Nanobody substitutions against a scallop dual specificity phosphatase

Target, dual specificity protein phosphatase 23-like isoform X2 from Pectinidae (possibly a single domain): MSSPSLLLFVCLFSTTVGDALKSKMPKNFSWVVDSQVCAMGFPGSPENMLYLLENNVRYLVSLTAERQPSVSDFPEITVLPITVLDFTPPTLEQIDQCLDIIDKALQEGKAAGLHCAHGKGRTGTVLACYFIREFCMEPQRALDQIRMYRPGSVETKEQEEVIFEYANYVKEKHKQDCENK

Starting binder, a 125-residue nanobody: QVQLQESGGGTVQPGGSLKLSCSAAPEITKRVLFMGWFRQAPGQEREFVAGIELLFGGPYYADSVKGRFTISRDNAMNAVYLQMNSVKAEDTAVYYCAAGRRVRGYGSPENVNYWGQGTQVTVSS

Predicted complex (target, then binder):
């Protein structure tokens, strides 16, 4: 009867395998919708990816044209590049693609993350559009809301302008979604 | 395991008031963006009544209940309430709590991810 010795032996192997990878919150990380939609700056380390996985972030929209995060050691996280030149607005089609990824994650009971270089301009622009499409928010209010949640969001006039353009576009495309508000 | 639990149904006179409650398991409220109420009268399809999006608290009402019903929520209790005032005979139905992972499409039963078991509301003199 050596079950206690076997359990101790297994525990010692687990503790002596070496230092486990320790998760680390990406720079400028925050939840925009708690436990469901988050934003961050460039998540450049395996520790950042572990943090995302631990928080059920299984879809990551990568907005950086200049570099891509590596997820080779984290096959549970799907990185979807929708590349936008720094300090420029995404196109209306690119915004729809980003929001479709958020929709897919949430429909599967998983969280979605968005990042650009600093998690402010490109990321904030998309997330303001998410507030408009999903919550029937007026564009100025959506802009103000994302800036309150994430200071410094939406960095250029052209990024602001696309948010207002997206609101008109959504009004035409999804007229019935907000009729009872 | 009950994921959405309704309460508060019953019989009420025309012009009266009734308050329905729906509590959600914590894991449900972390997975949904919309909670609300549908109703189904005998021989009718299930129809949207009222709901609330869970991020900003924006309410949505069917035209037939605007001004008479009020939707509200309590984040601490993971609960949504339907205050029914000035009730009419036409409000008689089984009322179902509903929760969706998306706000978009809130008015369609096809987009509901979680349903309660239903509670009867009967408006009779």
């Amino acid at each position: 009867m050596s079950s206690p010795s076997l359990l101790l032996f297994v525990c010692l192997f687990s503790t002596t395998v070496g230092d486990a990878l320790k998760s680390k919150m990406p720079k400028n990380f925050s939840w925009v919708v708690d436990s469901q939609v988050c934003a961050m700056g460039f998540p450049g380390s395996p520790e950042n990816m572990l943090y995302l996985l631990e928080n059920n972030v299984r879809y990551l929209v990568s907005l950086t044209a200049e570099r891509q995060p590596s997820v080779s050691d984290f096959p549970e996280i799907t990185v979807l590049p929708i590349t936008v030149l720094d300090f420029t607005p995404p196109t209306l089609e690119q915004i729809d693609q980003c929001l479709d990824i958020i929709d897919k994650a949430l429909q599967e009971g998983k969280a979605a993350g968005l990042h650009c270089a600093h998690g402010k301009g490109r990321t904030g622009t998309v997330l303001a559009c998410y507030f408009i499409r999903e919550f029937c928010m007026e564009p100025q209010r959506a802009l103000d809301q994302i800036r309150m949640y994430r200071p410094g969001s939406v960095e250029t006039k052209e990024q602001e302008e696309v948010i207002f353009e997206y609101a008109n576009y959504v009004k035409e495309k999804h007229k019935q979604d907000c009729e009872n508000k | 395991q009950v994921q959405l639990q309704e309460s508060g149904g019953g019989t009420v006179q025309p012009g009266g008031s009734l308050k329905l409650s729906c509590s959600a398991a914590p894991e449900i409220t972390k997975r949904v963006l919309f909670m609300g109420w549908f109703r189904q009268a005998p021989g009718q399809e299930r129809e949207f009544v009222a709901g609330i999006e869970l991020l900003f608290g924006g309410p949505y009402y069917a035209d037939s209940v605007k001004g008479r019903f009020t939707i509200s929520r309590d984040n601490a209790m993971n609960a949504v309430y339907l205050q029914m005032n000035s009730v009419k005979a036409e409000d008689t139905a089984v009322y179902y709590c509903a929760a969706g992972r998306r706000v978009r499409g809130y008015g369609s039963p096809e987009n509901v991810n979680y349903w309660g078991q239903g509670t009867q509301v009967t408006v009779s003199s």

The site on the target includes helical residues around Asp103–Gln107, Tyr130–Phe135 and Arg141–Tyr149, a strand and loop at Val32–Gln36, and the C-terminal stretch His174–Lys181. Numbering is sequential along each chain and follows no antibody scheme. All structures and binding outcomes here are computed, not measured. Each variant is built on and compared with the reference, the best design up to that point, and substitutions are always in the binder.

1. Carrying Tyr60→His, the complex is predicted to be far less stable than the reference. Tyr60, in CDR2, lies against target Cys136, Asn180 and Lys181, whereas histidine keeps no consistent contact. The smaller ring probably cannot span this patch. Contacts also shift elsewhere, with CDR1 losing some of its hold on target Gln36.

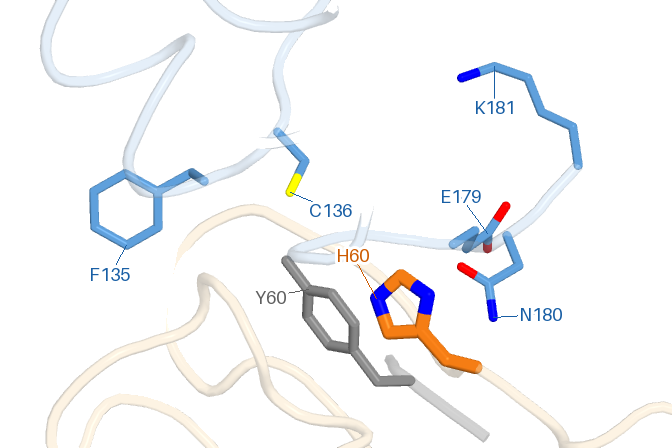
Tyr60→His near target Cys136, Asn180 and Lys181, with the old side chain gray, the new one orange and target residues blue. Here and below, any dashes link polar atoms that lie close in one sampled model; the text counts only contacts that most of the models share.

2. Gly105→Arg: a far worse predicted binder. The CDR3 glycine only grazes target Asp177, and arginine adds packing and a salt bridge there. However, framework Tyr61 loses its backbone hydrogen bond with target Asn180. Accommodating the long side chain may disturb the pose more than the charge pair repays.

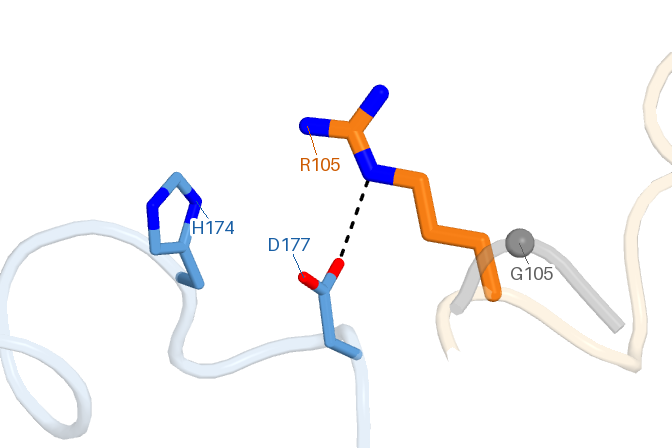
Gly105→Arg with target His174 and Asp177.

3. Under Phe56→Leu, Gly105→His and Tyr106→His, predicted affinity stays about level. In CDR2, leucine keeps the phenylalanine's contacts with target Met137 and Gln145 but gives up Phe131, Phe135 and Tyr149. In CDR3, His105 gains a hydrogen bond to target Asp177, while His106 retains only part of the tyrosine's hold on target Asn180. Gains and losses may cancel, and the substitutions are not carried forward.

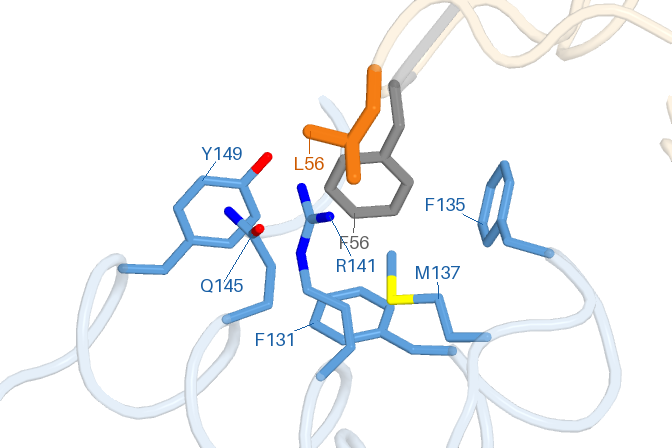
Phe56→Leu with target Phe131, Phe135, Met137, Gln145 and Tyr149.

4. Of the reference and the Tyr106→Arg variant, the better predicted binder is the reference. Tyrosine packs against target Asn180 and hydrogen-bonds to it. Arginine abandons that residue and sits against the like charge of target Lys181. Lost bonds and repulsion plausibly outweigh the salt bridges that appear elsewhere.

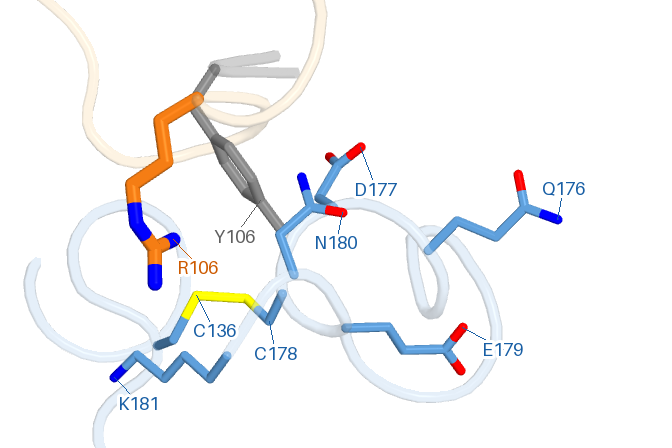
Tyr106→Arg with target Asp177, Asn180 and Lys181.

5. Variant Gly105→Asp is predicted to be strongly affinity-lowering. It yields no reliable binding pose, so its contacts are unknown. A carboxylate in place of glycine would lie near target Asp177, making charge repulsion a likely cause.

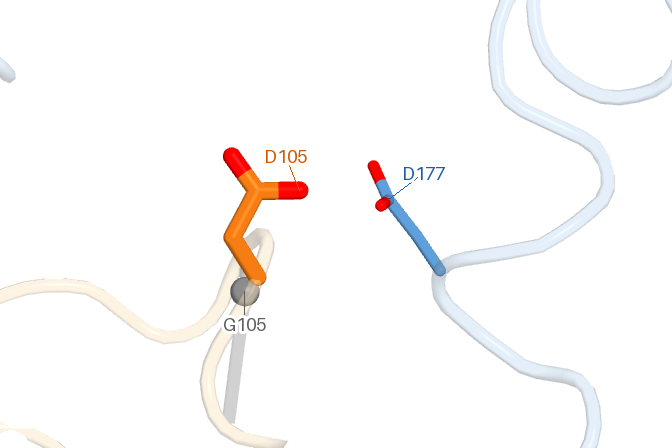
Gly105→Asp laid onto the reference pose, with target Asp177.

6. Carrying Leu33→Phe, Leu55→Met and Arg101→Lys, the modelled complex appears far less stable, and its pose is uncertain. In the reference, Leu33 (CDR1) and Leu55 (CDR2) both touch target Phe135, while Arg101 (CDR3) lies along target Leu106 and Gln107 and bonds to the latter's backbone. Each substitution preserves chemical character but alters shape, and none can be singled out.

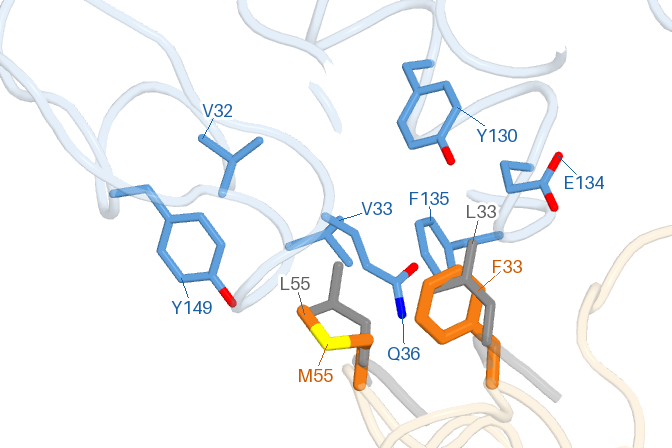
Leu55→Met and Leu33→Phe with target Val33, Gln36, Phe135 and Tyr149.

7. Leu33→Glu, Arg101→Ile and Tyr106→Asn: a much weaker predicted binder, with no dependable pose. Glutamate puts a charge where leucine meets target Phe135, isoleucine has no side-chain donor for the backbone of target Gln107, and asparagine lacks the ring that meets target Asn180. Any of these could contribute.

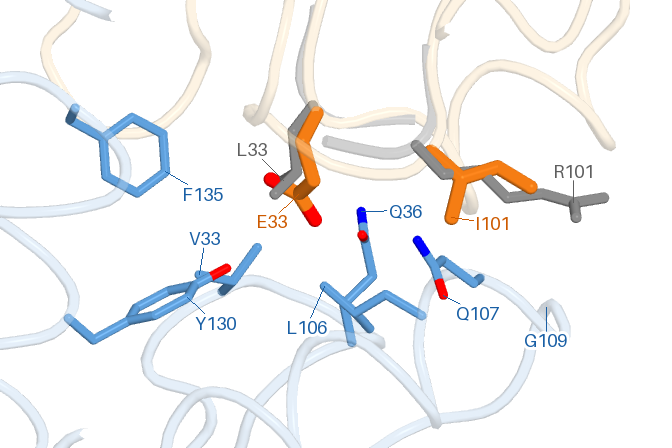
Leu33→Glu and Arg101→Ile laid onto the reference pose, with target Gln36, Leu106, Gln107 and Phe135.

8. Under Lys30→Arg, Leu55→Phe and Tyr106→Pro, predicted affinity falls sharply, and the binder cannot be placed with confidence. Lys30, in CDR1, reaches target Gln36 through its backbone, which arginine could also do. Phenylalanine may crowd target Phe135, and proline removes the tyrosine's hydrogen-bonding groups while constraining CDR3. Their effects are not separated.

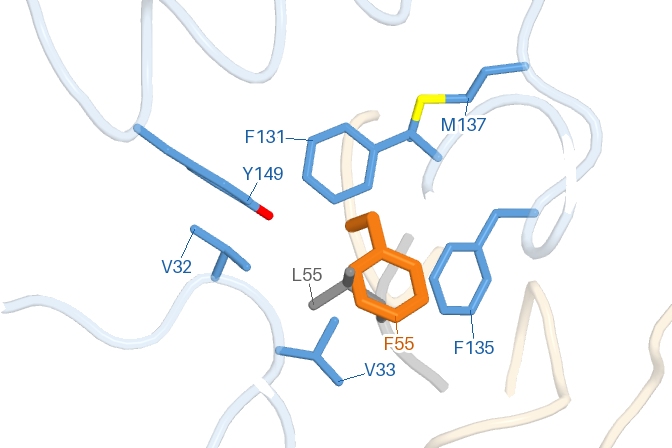
Leu55→Phe with target Val33, Phe131, Phe135 and Tyr149.

9. Between the reference and the variant with Leu33→Ser, Tyr60→Val and Arg101→Thr, the prediction heavily favors the reference. The variant has no well-defined pose. Side chains shrink in all three CDRs, probably thinning the packing against target Phe135, Asn180 and Gln107 at once. The loss of Tyr60 is costly by itself in variant 1.

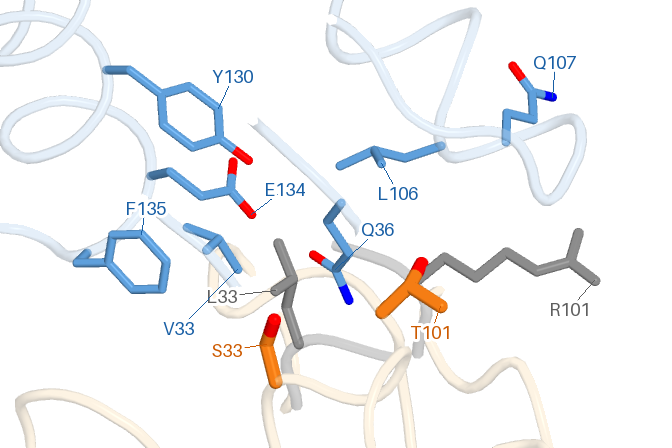
Leu33→Ser and Arg101→Thr with target Gln36, Leu106, Gln107 and Phe135.

10. The variant with Pro59→Glu, Arg104→Tyr and Gly107→Tyr is predicted to be affinity-enhancing and becomes the reference. Glu59, in CDR2, makes only marginal contact, like the proline. In CDR3, Tyr104 trades salt bridges with target Asp103 and Asp177 for added packing against target Arg133 and His174, plus a hydrogen bond to the histidine. Tyr107 covers target Gln176 and Asp177, where glycine has no steady contact. That extra surface is a plausible benefit, though it is not isolated.

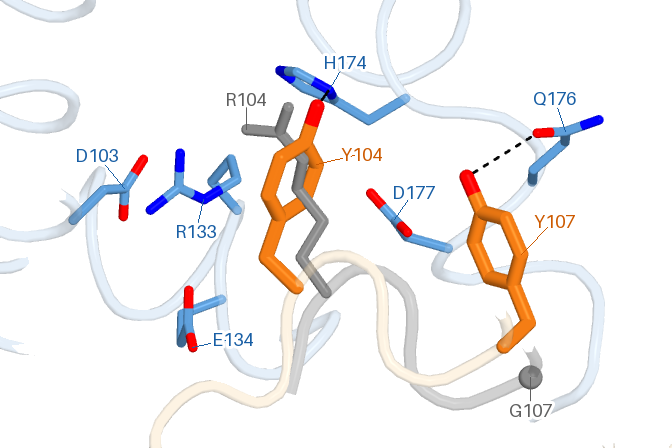
Arg104→Tyr and Gly107→Tyr with target Arg133, His174, Gln176 and Asp177.

11. Carrying Leu55→Gln, the complex is predicted to be more stable, and this variant becomes the reference. Leucine simply rests on target Phe135. Glutamine keeps that contact, adds target Val33, and hydrogen-bonds to target Tyr149 and the backbone of target Val32 and Asp34. The amide appears to satisfy polar groups beside the aromatic patch that leucine leaves unused.

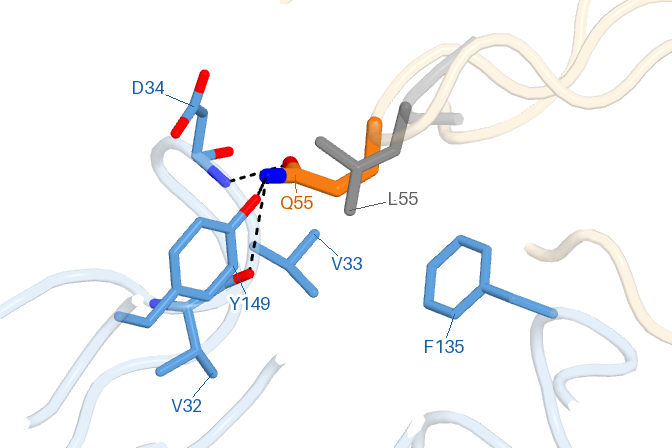
Leu55→Gln with target Val32, Val33, Asp34, Phe135 and Tyr149.

12. Lys30→Asn: no appreciable change in predicted binding. Both residues merely brush target Ser35 and Gln36, so the side chain at this edge of CDR1 seems to matter little. The reference keeps lysine.

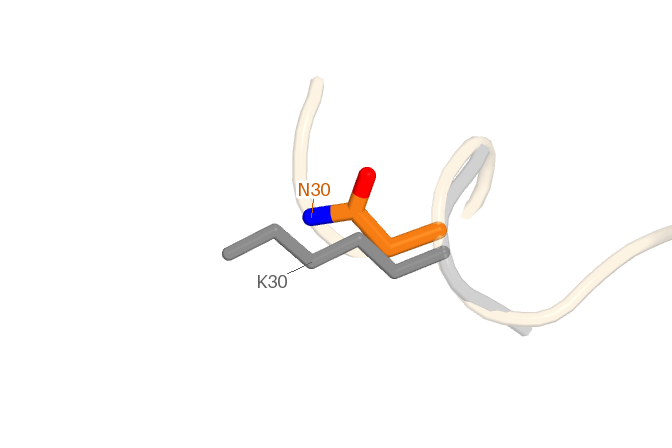
Lys30→Asn, with no target residue close enough to be drawn.

13. Under Arg102→Gln, the computed affinity hardly moves. This CDR3 arginine forms salt bridges with target Asp103 and Glu134 but also lies near the like charge of target Arg133. Glutamine hydrogen-bonds to target Asp103 and Gln107 and adds packing on target Leu106. Neutral bonds without the repulsion seem an even trade, and arginine stays.

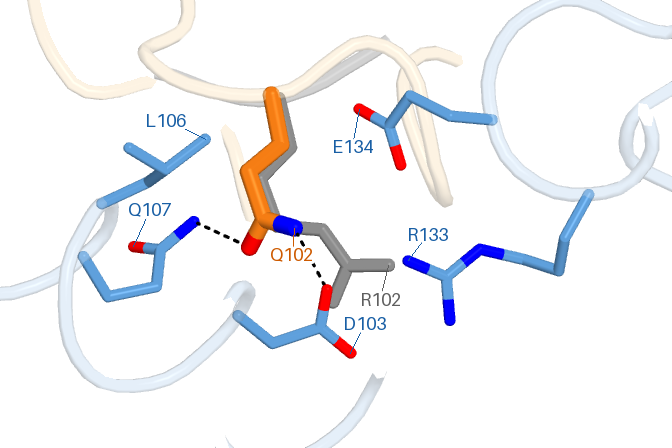
Arg102→Gln with target Asp103, Leu106, Gln107, Arg133 and Glu134.

14. Of the reference and the Tyr104→Asp variant, the better predicted binder is the reference by a wide margin. No trustworthy pose emerges for the variant. Aspartate removes the ring that lies against target His174 and Asp177 and brings negative charge near target Asp103, Glu134 and Asp177, which probably repel it.

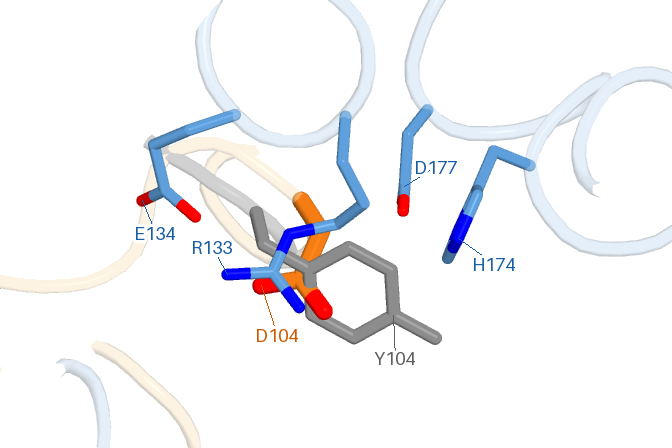
Tyr104→Asp laid onto the reference pose, with target Arg133, Glu134, His174 and Asp177.

15. Variant Tyr104→Arg is predicted to be affinity-enhancing and becomes the reference. Restoring the original residue recovers salt bridges with target Asp103 and Asp177, despite nearby Arg133, while retaining the packing on target His174 and the backbone bond to target Glu134. A long hydrogen-bond donor seems to suit this mostly acidic patch. The result suggests that the gain in variant 10 comes from Tyr107, Glu59 or both.

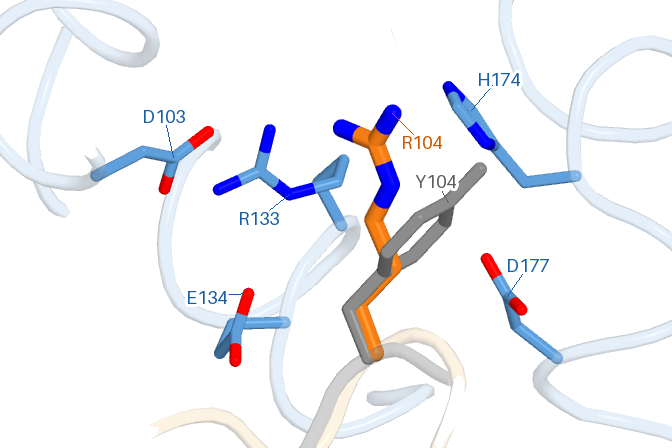
Tyr104→Arg with target Asp103, Arg133, Glu134, His174 and Asp177.

16. Carrying Tyr107→His, the modelled complex appears about as stable as the reference. Histidine reproduces the tyrosine's packing on target Gln176 and Asp177 and its hydrogen bond to Asp177, although binder Arg104 loses its salt bridge with target Asp103. Either polar ring seems adequate, and tyrosine is retained.

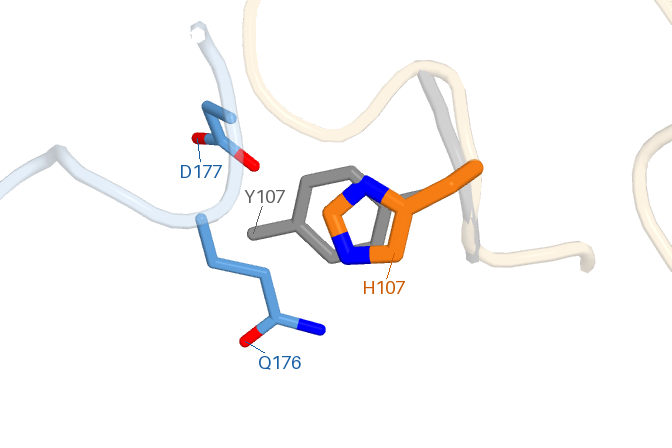
Tyr107→His with target Gln176 and Asp177.

17. Leu33→Gln, Gly58→Asp and Gly105→Arg: a worse predicted binder. Gln33 replaces packing on target Gln36 with hydrogen bonds to target Gln36 and Tyr130. Asp58, in CDR2, adds salt bridges with target Arg141 and Lys181, and Arg105 packs against target Asp177. Yet binder Tyr61 loses its backbone bond with target Asn180, as in variant 2. This makes Arg105 a suspect, without clearing the other substitutions.

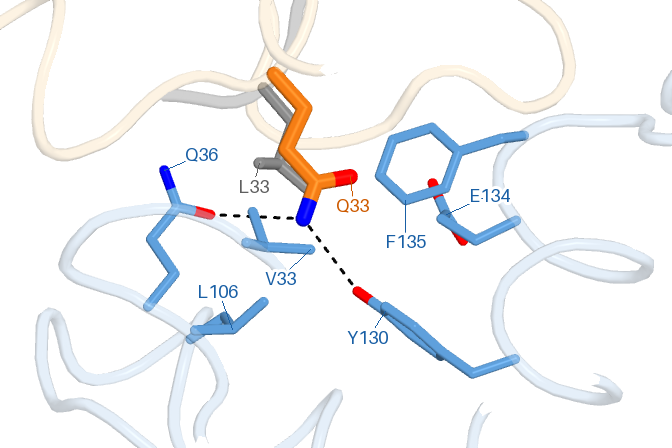
Leu33→Gln with target Gln36, Tyr130 and Phe135.

18. Under Arg104→Gln, predicted affinity is essentially unchanged. Glutamine gives up the salt bridges but hydrogen-bonds to target His174 and Asp177, keeps the backbone bond to target Glu134, and brings no like charge near target Arg133. Positive charge therefore appears optional here. The reference keeps arginine.

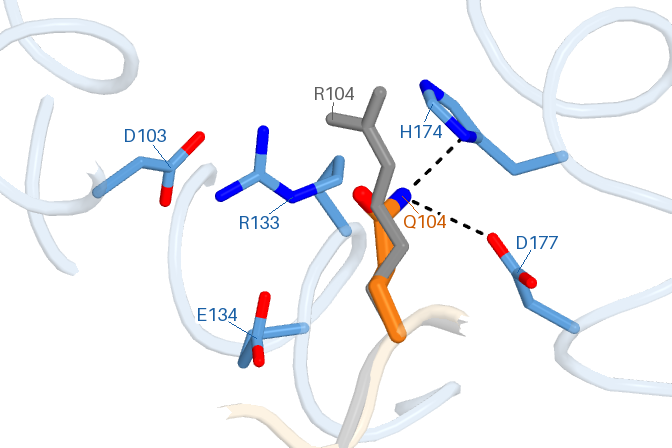
Arg104→Gln with target Asp103, Arg133, Glu134, His174 and Asp177.

The best design overall is variant 15, which differs from the start by Leu55→Gln, Pro59→Glu and Gly107→Tyr. It is predicted to bind far better than the starting nanobody, with a confidently modelled interface.

Final binder: QVQLQESGGGTVQPGGSLKLSCSAAPEITKRVLFMGWFRQAPGQEREFVAGIELQFGGEYYADSVKGRFTISRDNAMNAVYLQMNSVKAEDTAVYYCAAGRRVRGYYSPENVNYWGQGTQVTVSS

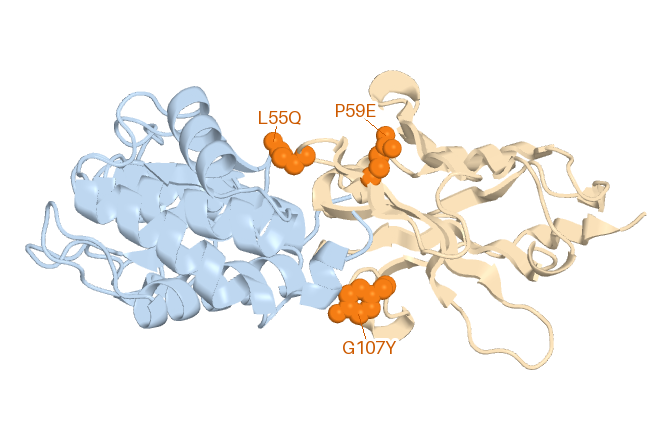
The whole final complex, with the target pale blue, the binder pale orange and side chains that differ from the start as orange spheres.

For this target, the predictions favor a binder that combines packing around target Phe135 with hydrogen bonds to the surrounding polar surface. In CDR2, Phe56 covers the target's aromatic patch, and position 55 does best with glutamine, which both packs and reaches target Tyr149 and the nearby backbone. Binder Tyr60, the Tyr61 backbone and Tyr106 hold the target's C-terminal end at Asn180. Binder Leu33 and Arg101 meet target Gln36 and Gln107, but their individual value is uncertain because they change only alongside other positions.

In CDR3, the predictions favor long hydrogen-bond donors facing the target's acidic residues, with arginine or glutamine serving at 102 and at 104. They support a polar ring, tyrosine or histidine, at 107. Glycine is the safest choice at 105, although histidine is tolerated in one combination. They argue against aspartate at 104 or 105, arginine at 105 or 106, and a smaller side chain at 60. They also give little support to adding a salt bridge at the expense of the binder's hold on target Asn180.